Mutating a minibinder against an oyster jmjC domain protein

The target is jmjC domain-containing protein 8-like from Saccostrea cucullata, possibly a single domain of it: MTLHYKFQDGVDDSIFFLGASSSGVSFHKHADAWNRVIYGQKRWFLFPSTHTPPGGVYPGFTQMEWYDRIYPSLSGEDLPMECVQEAGEILYLPEGTYHGTINLGDTVAIGIQKKEASIETEKLFYK

The starting binder has 90 residues: MSVVERIKRLFDLLREDGEDAILNIIFDIKGPDNPRFQIETNGTPEQEERLRELGKAAIELYAELAEEEGIEIDKEEFKRKMEEALEKAR

Co-folded model of the target and the binder:
Amino acid sequence: MTLHYKFQDGVDDSIFFLGASSSGVSFHKHADAWNRVIYGQKRWFLFPSTHTPPGGVYPGFTQMEWYDRIYPSLSGEDLPMECVQEAGEILYLPEGTYHGTINLGDTVAIGIQKKEASIETEKLFYK
Amino acid sequence: MSVVERIKRLFDLLREDGEDAILNIIFDIKGPDNPRFQIETNGTPEQEERLRELGKAAIELYAELAEEEGIEIDKEEFKRKMEEALEKAR
């Protein structure tokens, strides 16, 4: 289980995630990425690049708030694809896939993104 | 004690006294010359210091995991640069 990866230009962005239970990252998108959970579990909500997530991108509230307030009313084509990523598993995110996450318990993860990560990704991580 | 067990302990200490703050530590490594470290918290200064210790443990954990994953890094240079970035983070 080895994440050997280089984007075409030879240097990738590496991102390390640590979060307590219920923390996570709100819906956003960026270049190709891999995410490996080392400890804990990560719940993912995904939409294709052609479907803006209900509630919006960069909505000013947490992914947990989205899960509590918007998610229960969704049906049909507005439903996200979902998974729970277990420790040791690797998730591949194609460029442009909208995604948001909720940590289940204390969670540690490593992500690798194509070097030219979007400005939107940086806004989600910190302002 | 493993690095992972040390991280678990720091999460436990962060929650001491009933703190409900969302802890979200993310750092971005963009090649050897441009590391970034970001901490998001609404805690007290004491809780922020505990988060910085968690950040140090995370730096060490990443260095170990990078080797296992076949990511080539200079571990000593990486740790030094990331600890400097951590001291600058808010």

In the starting model, the binder's first strand pairs with the target backbone at S14, F16, L18 and A20. Its first helix lies against target L18, Y39, D106 and V108, while its second covers target F16, R36, I38 and I110. Below, residues belong to the binder unless marked as the target's.

Nothing here is measured in a lab: the structures are predicted, and each effect is judged by a computed interface score. Every step mutates the best design so far, called the reference, and is compared with it.

Step 1. With D to S at position 28 and L to F at position 65, predicted affinity is about unchanged. On the second helix, L65 touches target F16, I38 and I110, whereas the bulkier phenylalanine keeps only target I38 as the binder shifts. Position 28 stays marginal to the interface. Neither mutation is kept.

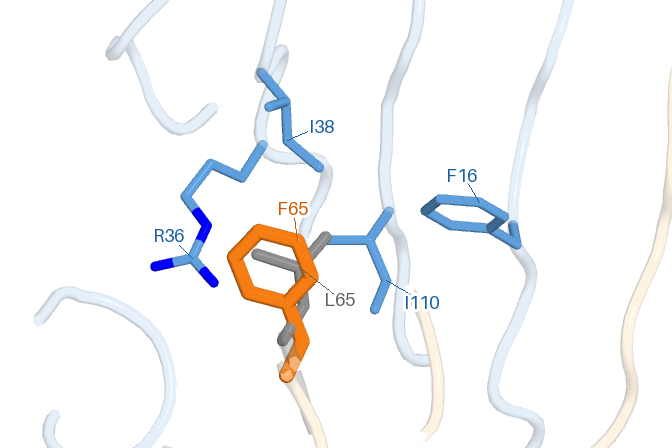
L to F at position 65 near target F16, R36, I38 and I110, with the old side chain gray, the new one orange and target residues blue. In every panel, a dashed line is a polar contact in that particular model; some don't hold up in repeat predictions, and the text doesn't count them.

Step 2. Combining F to R at position 11, L to M at position 23 and L to F at position 65 ranks worse and is discarded. The variant cannot be placed reliably, so its contacts are unknown. In the reference, F11 lies on target L18, G19, A20 and D106. Trading that ring for a charged group may be costly, though it is not tested alone.

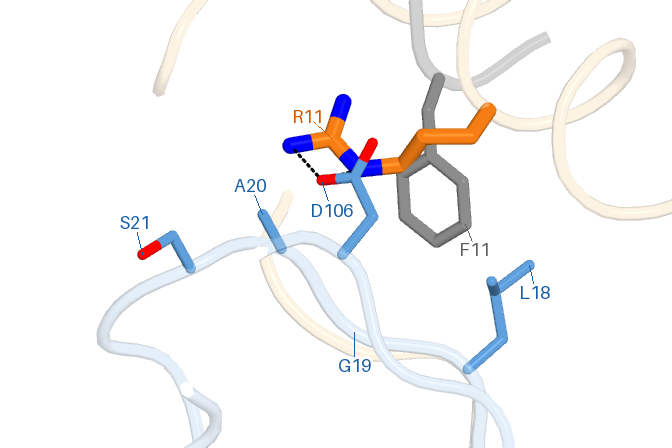
F to R at position 11, with target L18, G19, A20 and D106.

Step 3. I to V at position 7 and E to F at position 69 are predicted to be tolerated, and the reference stays. The shorter V7 only grazes target V108. F69 gives up a salt bridge to target R36 but rests against that residue and target I110, so added packing may offset the losses.

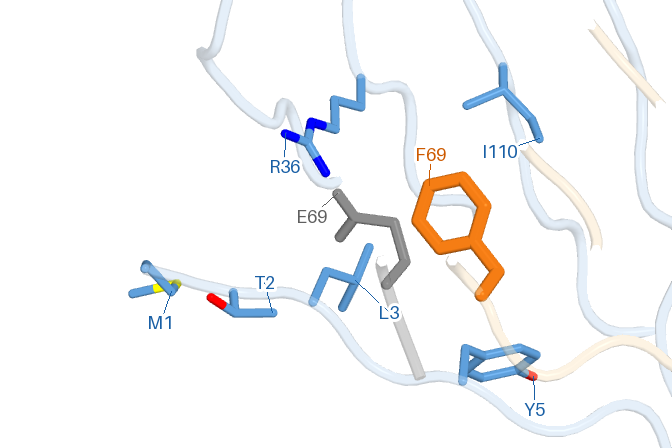
E to F at position 69, with target L3, R36 and I110.

Step 4. After V to L at position 4, predicted affinity rises, and this design becomes the reference. Both side chains reach from the first helix to target Y39, and the binder shifts. The longer leucine plausibly fits better against the aromatic ring.

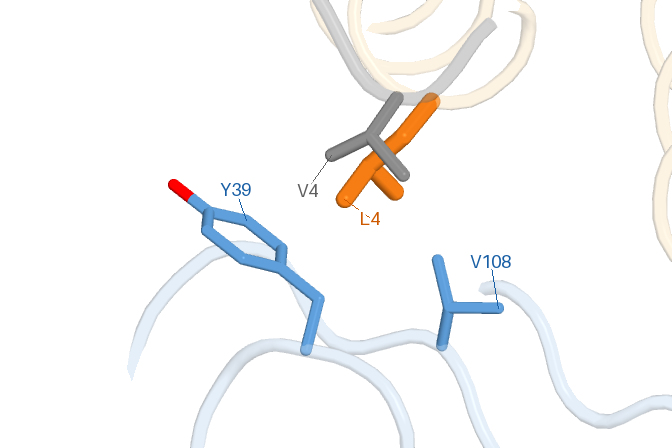
V to L at position 4, with target Y39 and V108.

Step 5. F to M at position 27 with I to M at position 39 ranks about level and is not retained. Like phenylalanine, M27 touches target F16, and in the shifted pose it regains a backbone hydrogen bond to it that the starting design makes. Position 39, on the second strand, has no consistent target contact either way.

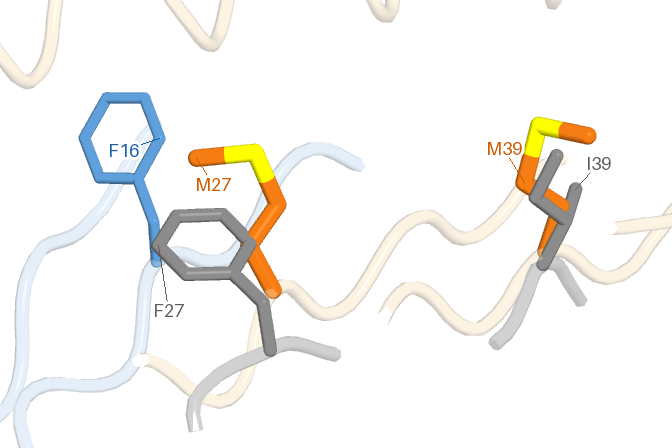
F to M at position 27 and I to M at position 39 with target F16, the old binder overlaid on the new pose.

Step 6. I to Q at position 26 plus T to Q at position 41 is inferior by the score and is dropped. No dependable binding pose emerges. In the reference, I26 only brushes target I15 and T41 has no lasting contact, so the contacts do not explain the loss.

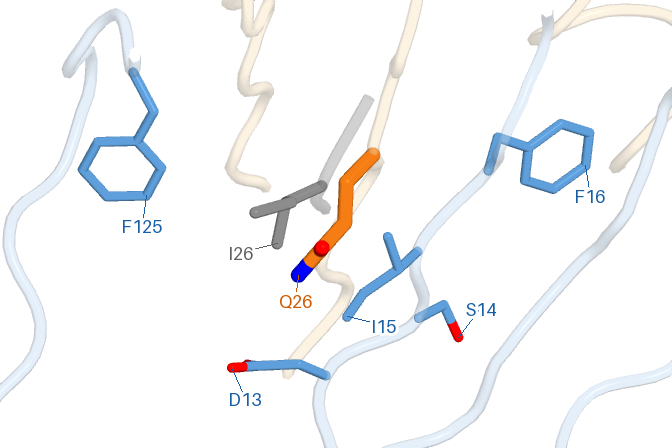
I to Q at position 26, overlaid on the earlier pose, with target I15, F16 and F125.

Step 7. R to E at position 15, F to G at position 27 and D to F at position 28 leave predicted affinity much the same, and the reference stands. E15 replaces a salt bridge to target D106 with neighboring negative charges. F28 removes a similar repulsion near target D13 and meets target I15. G27 has no side chain to cover target F16, but F37 and M82 move in. Gains and losses may cancel.

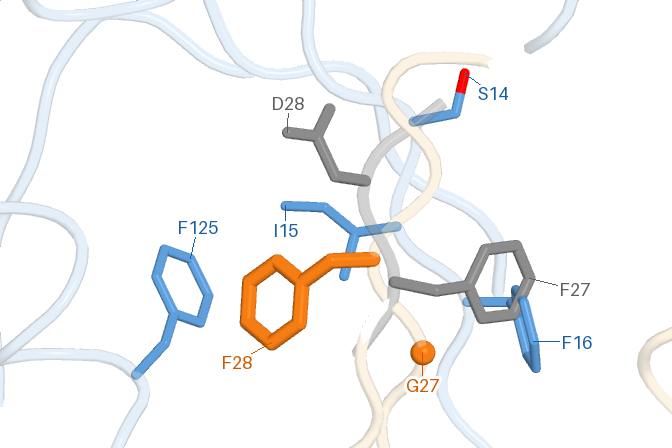
F to G at position 27 and D to F at position 28 near target I15 and F16, the old binder overlaid on the new pose.

Step 8. With R to Q at position 6, A to S at position 58 and A to L at position 66, predicted affinity is far higher, and all three carry forward. L66 reaches target I110, where alanine has no stable contact. S58 stays against target F16, and position 6 remains uninvolved. As the binder shifts, I7 trades target L18 for target Y39 and V108. The new hydrophobic contact at position 66 is a plausible contributor, but no variant isolates it.

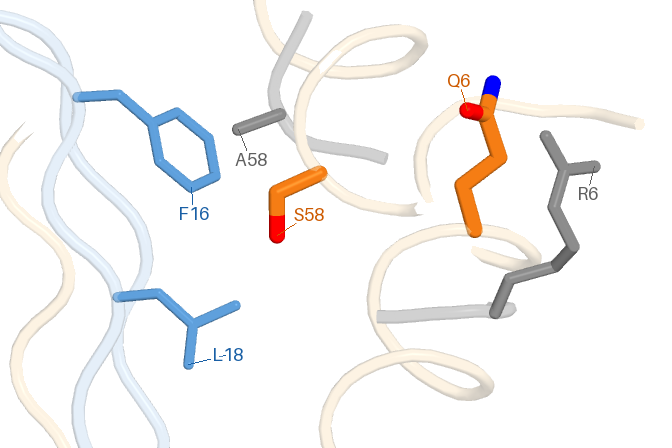
A to S at position 58 and R to Q at position 6, with target F16 and L18.

Step 9. V to I at position 3, F to M at position 27 and I to Y at position 29 together rank better and give the next reference. Strand pairing extends: M27, Y29 and L23 gain backbone hydrogen bonds to target F16, S14 and A20, respectively. Position 3 still only skims target I38. The fuller pairing may explain the gain, though the individual contributions are unresolved.

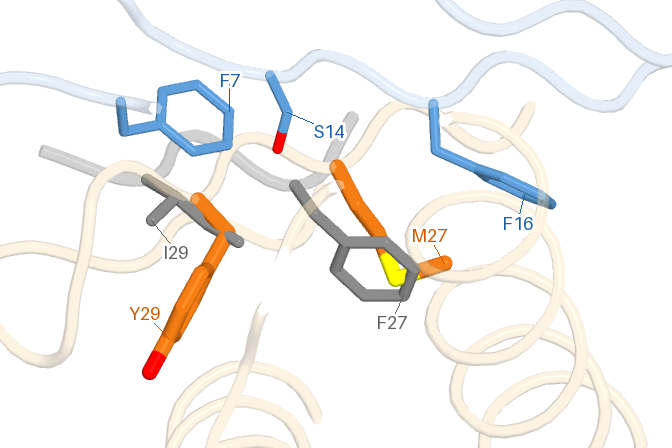
F to M at position 27 and I to Y at position 29, with target F7, S14 and F16.

Step 10. L to K at position 4, F to L at position 11 and M to F at position 27 are predicted to be damaging and are not kept. K4 loses target Y39. L11 picks up that ring but leaves target L18 and G19, while F27 preserves the methionine's contacts. The first helix's altered hydrophobic packing is a likely cause.

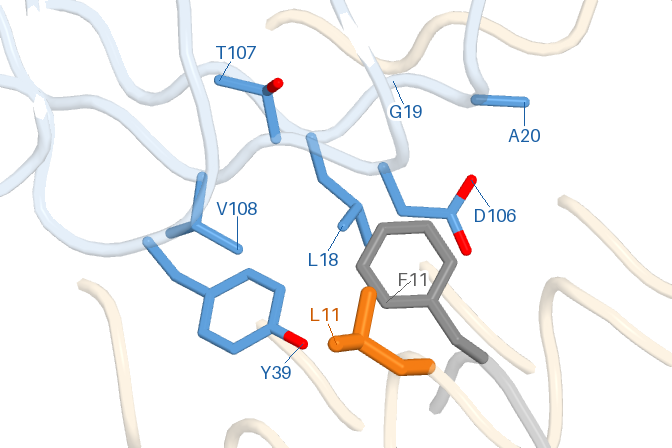
F to L at position 11, with target L18, G19, Y39 and D106.

Step 11. On mutating L to R at position 61, predicted affinity falls sharply, so leucine stays. L61 sits against target F16, while arginine finds no regular partner, and contacts rearrange along the first helix too. This single mutation suggests that a charged side chain is poorly suited to the nonpolar cluster around that ring.

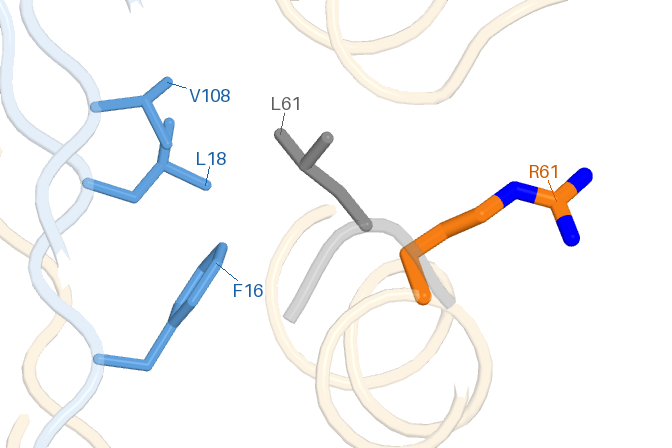
L to R at position 61, with target F16, L18 and V108.

Step 12. The variant with L to Y at position 23, Y to S at position 29 and E to L at position 69 ranks worse and is set aside. Strand pairing survives, but Y23 loses packing with target L18, and S29 loses a hydrogen bond to target S14. L69 touches target I110 and I112 but cannot form the salt bridge to target R36. Any of these losses could matter.

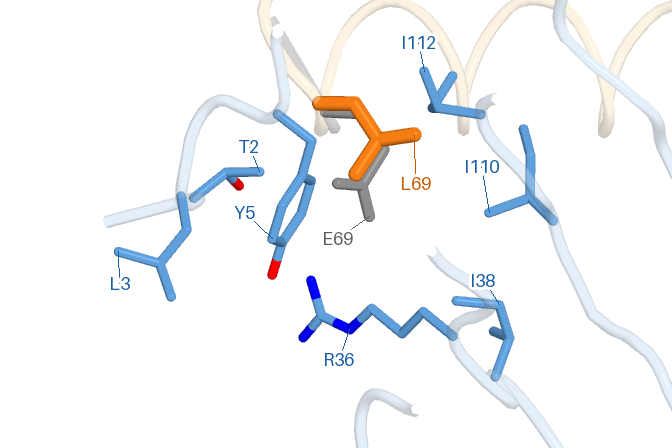
E to L at position 69, with target L3, R36, I110 and I112.

Step 13. With M to I at position 27, predicted affinity is lower, and methionine is retained. Both residues touch target F16 and pair with its backbone, but nearby Y29 loses a hydrogen bond to target S14. Unlike the other residues tried here, isoleucine branches next to the backbone, which may disturb the local fit.

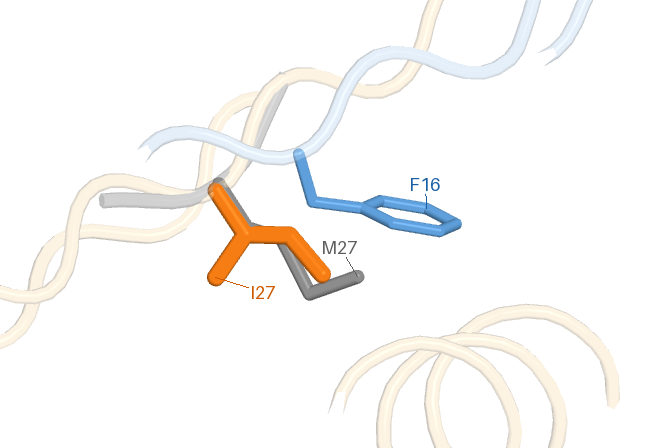
M to I at position 27, with target F16.

Step 14. L to I at position 10 and I to M at position 39 are predicted to be advantageous, and both enter the reference. I10 settles against target L18, which leucine hardly reaches, although F11 loses target V108. M39 still has no consistent target contact and is part of the neutral pair in step 5. Position 10 is therefore the likelier contributor, though this is an inference.

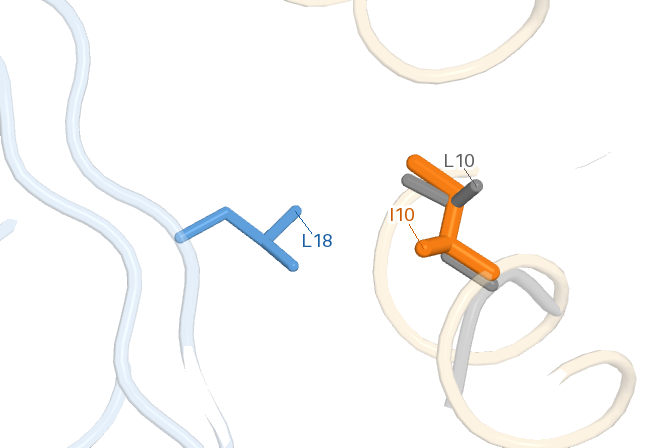
L to I at position 10, with target L18.

Step 15. S to V at position 58, E to Q at position 69 and I to L at position 71 give a design that is inferior by the score, leaving the reference unchanged. Neutral Q69 gives up the salt bridge to target R36 and a hydrogen bond to the backbone of target L3. L71 loses target I112, while V58 still meets target F16. The cost probably arises around the end of the second helix.

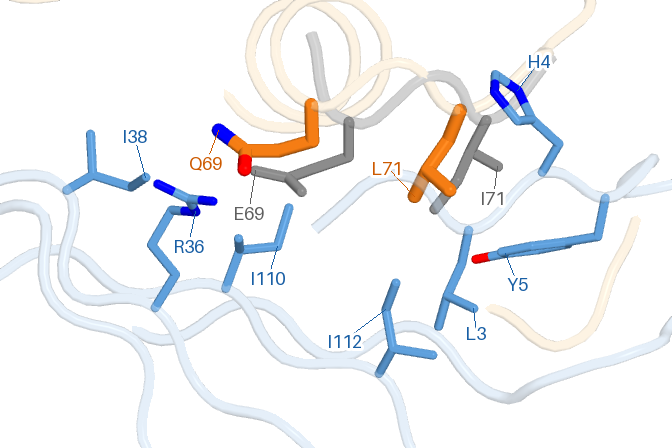
E to Q at position 69 and I to L at position 71, with target L3, R36, I110 and I112.

Step 16. After N to M at position 24, I to W at position 26 and S to L at position 58, predicted affinity falls, and none is kept. M24 gains target F17 but lacks asparagine's hydrogen bond to the backbone of target G24. W26 and L58 keep their predecessors' partners, while I10 and L23 lose target L18. The missing bond or the extra bulk may be responsible.

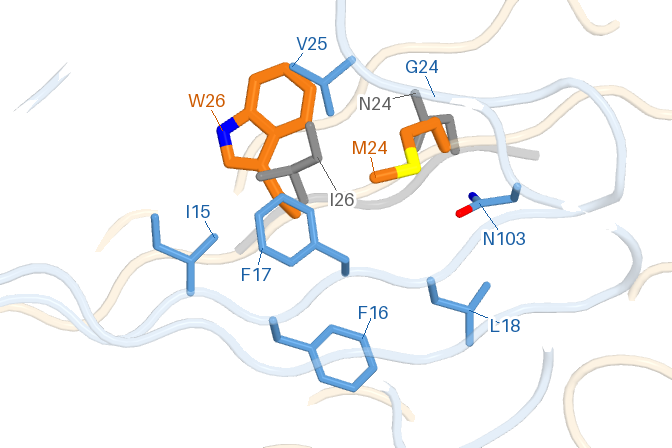
N to M at position 24 and I to W at position 26, with target F17, L18 and G24.

The best design overall comes from step 14 and ranks far better than the start. It accumulates I3, L4, Q6, I10, M27, Y29, M39, S58 and L66.

Its sequence is: MSILEQIKRIFDLLREDGEDAILNIIMDYKGPDNPRFQMETNGTPEQEERLRELGKASIELYAELLEEEGIEIDKEEFKRKMEEALEKAR

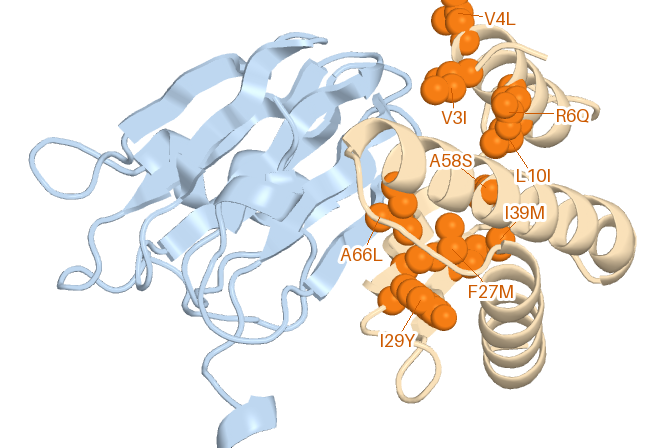
The whole final complex, with the target pale blue, the binder pale orange and side chains that differ from the start as orange spheres.

Against this target, the predictions favor a paired strand flanked by hydrophobic helix faces. Positions 23, 25, 27 and 29 supply backbone hydrogen bonds along target S14 to A20, with methionine preferred to isoleucine at position 27. On the first helix, L4 and I7 cover target Y39, while I10 and F11 cover target L18. On the second, L61, Y62, L65 and L66 cover target F16, I38 and I110, alongside a small residue at position 58, and I71 reaches target I112.

The favored design also keeps N24 hydrogen-bonded to target G24, R15 paired with target D106, and E69 paired with target R36, although each salt bridge is lost in one tolerated combination. The clearest thing to avoid is arginine at position 61. With less certainty, because the mutations come in groups, the predictions also disfavor positive charges at positions 4 and 11, and larger hydrophobic side chains at positions 24 and 58.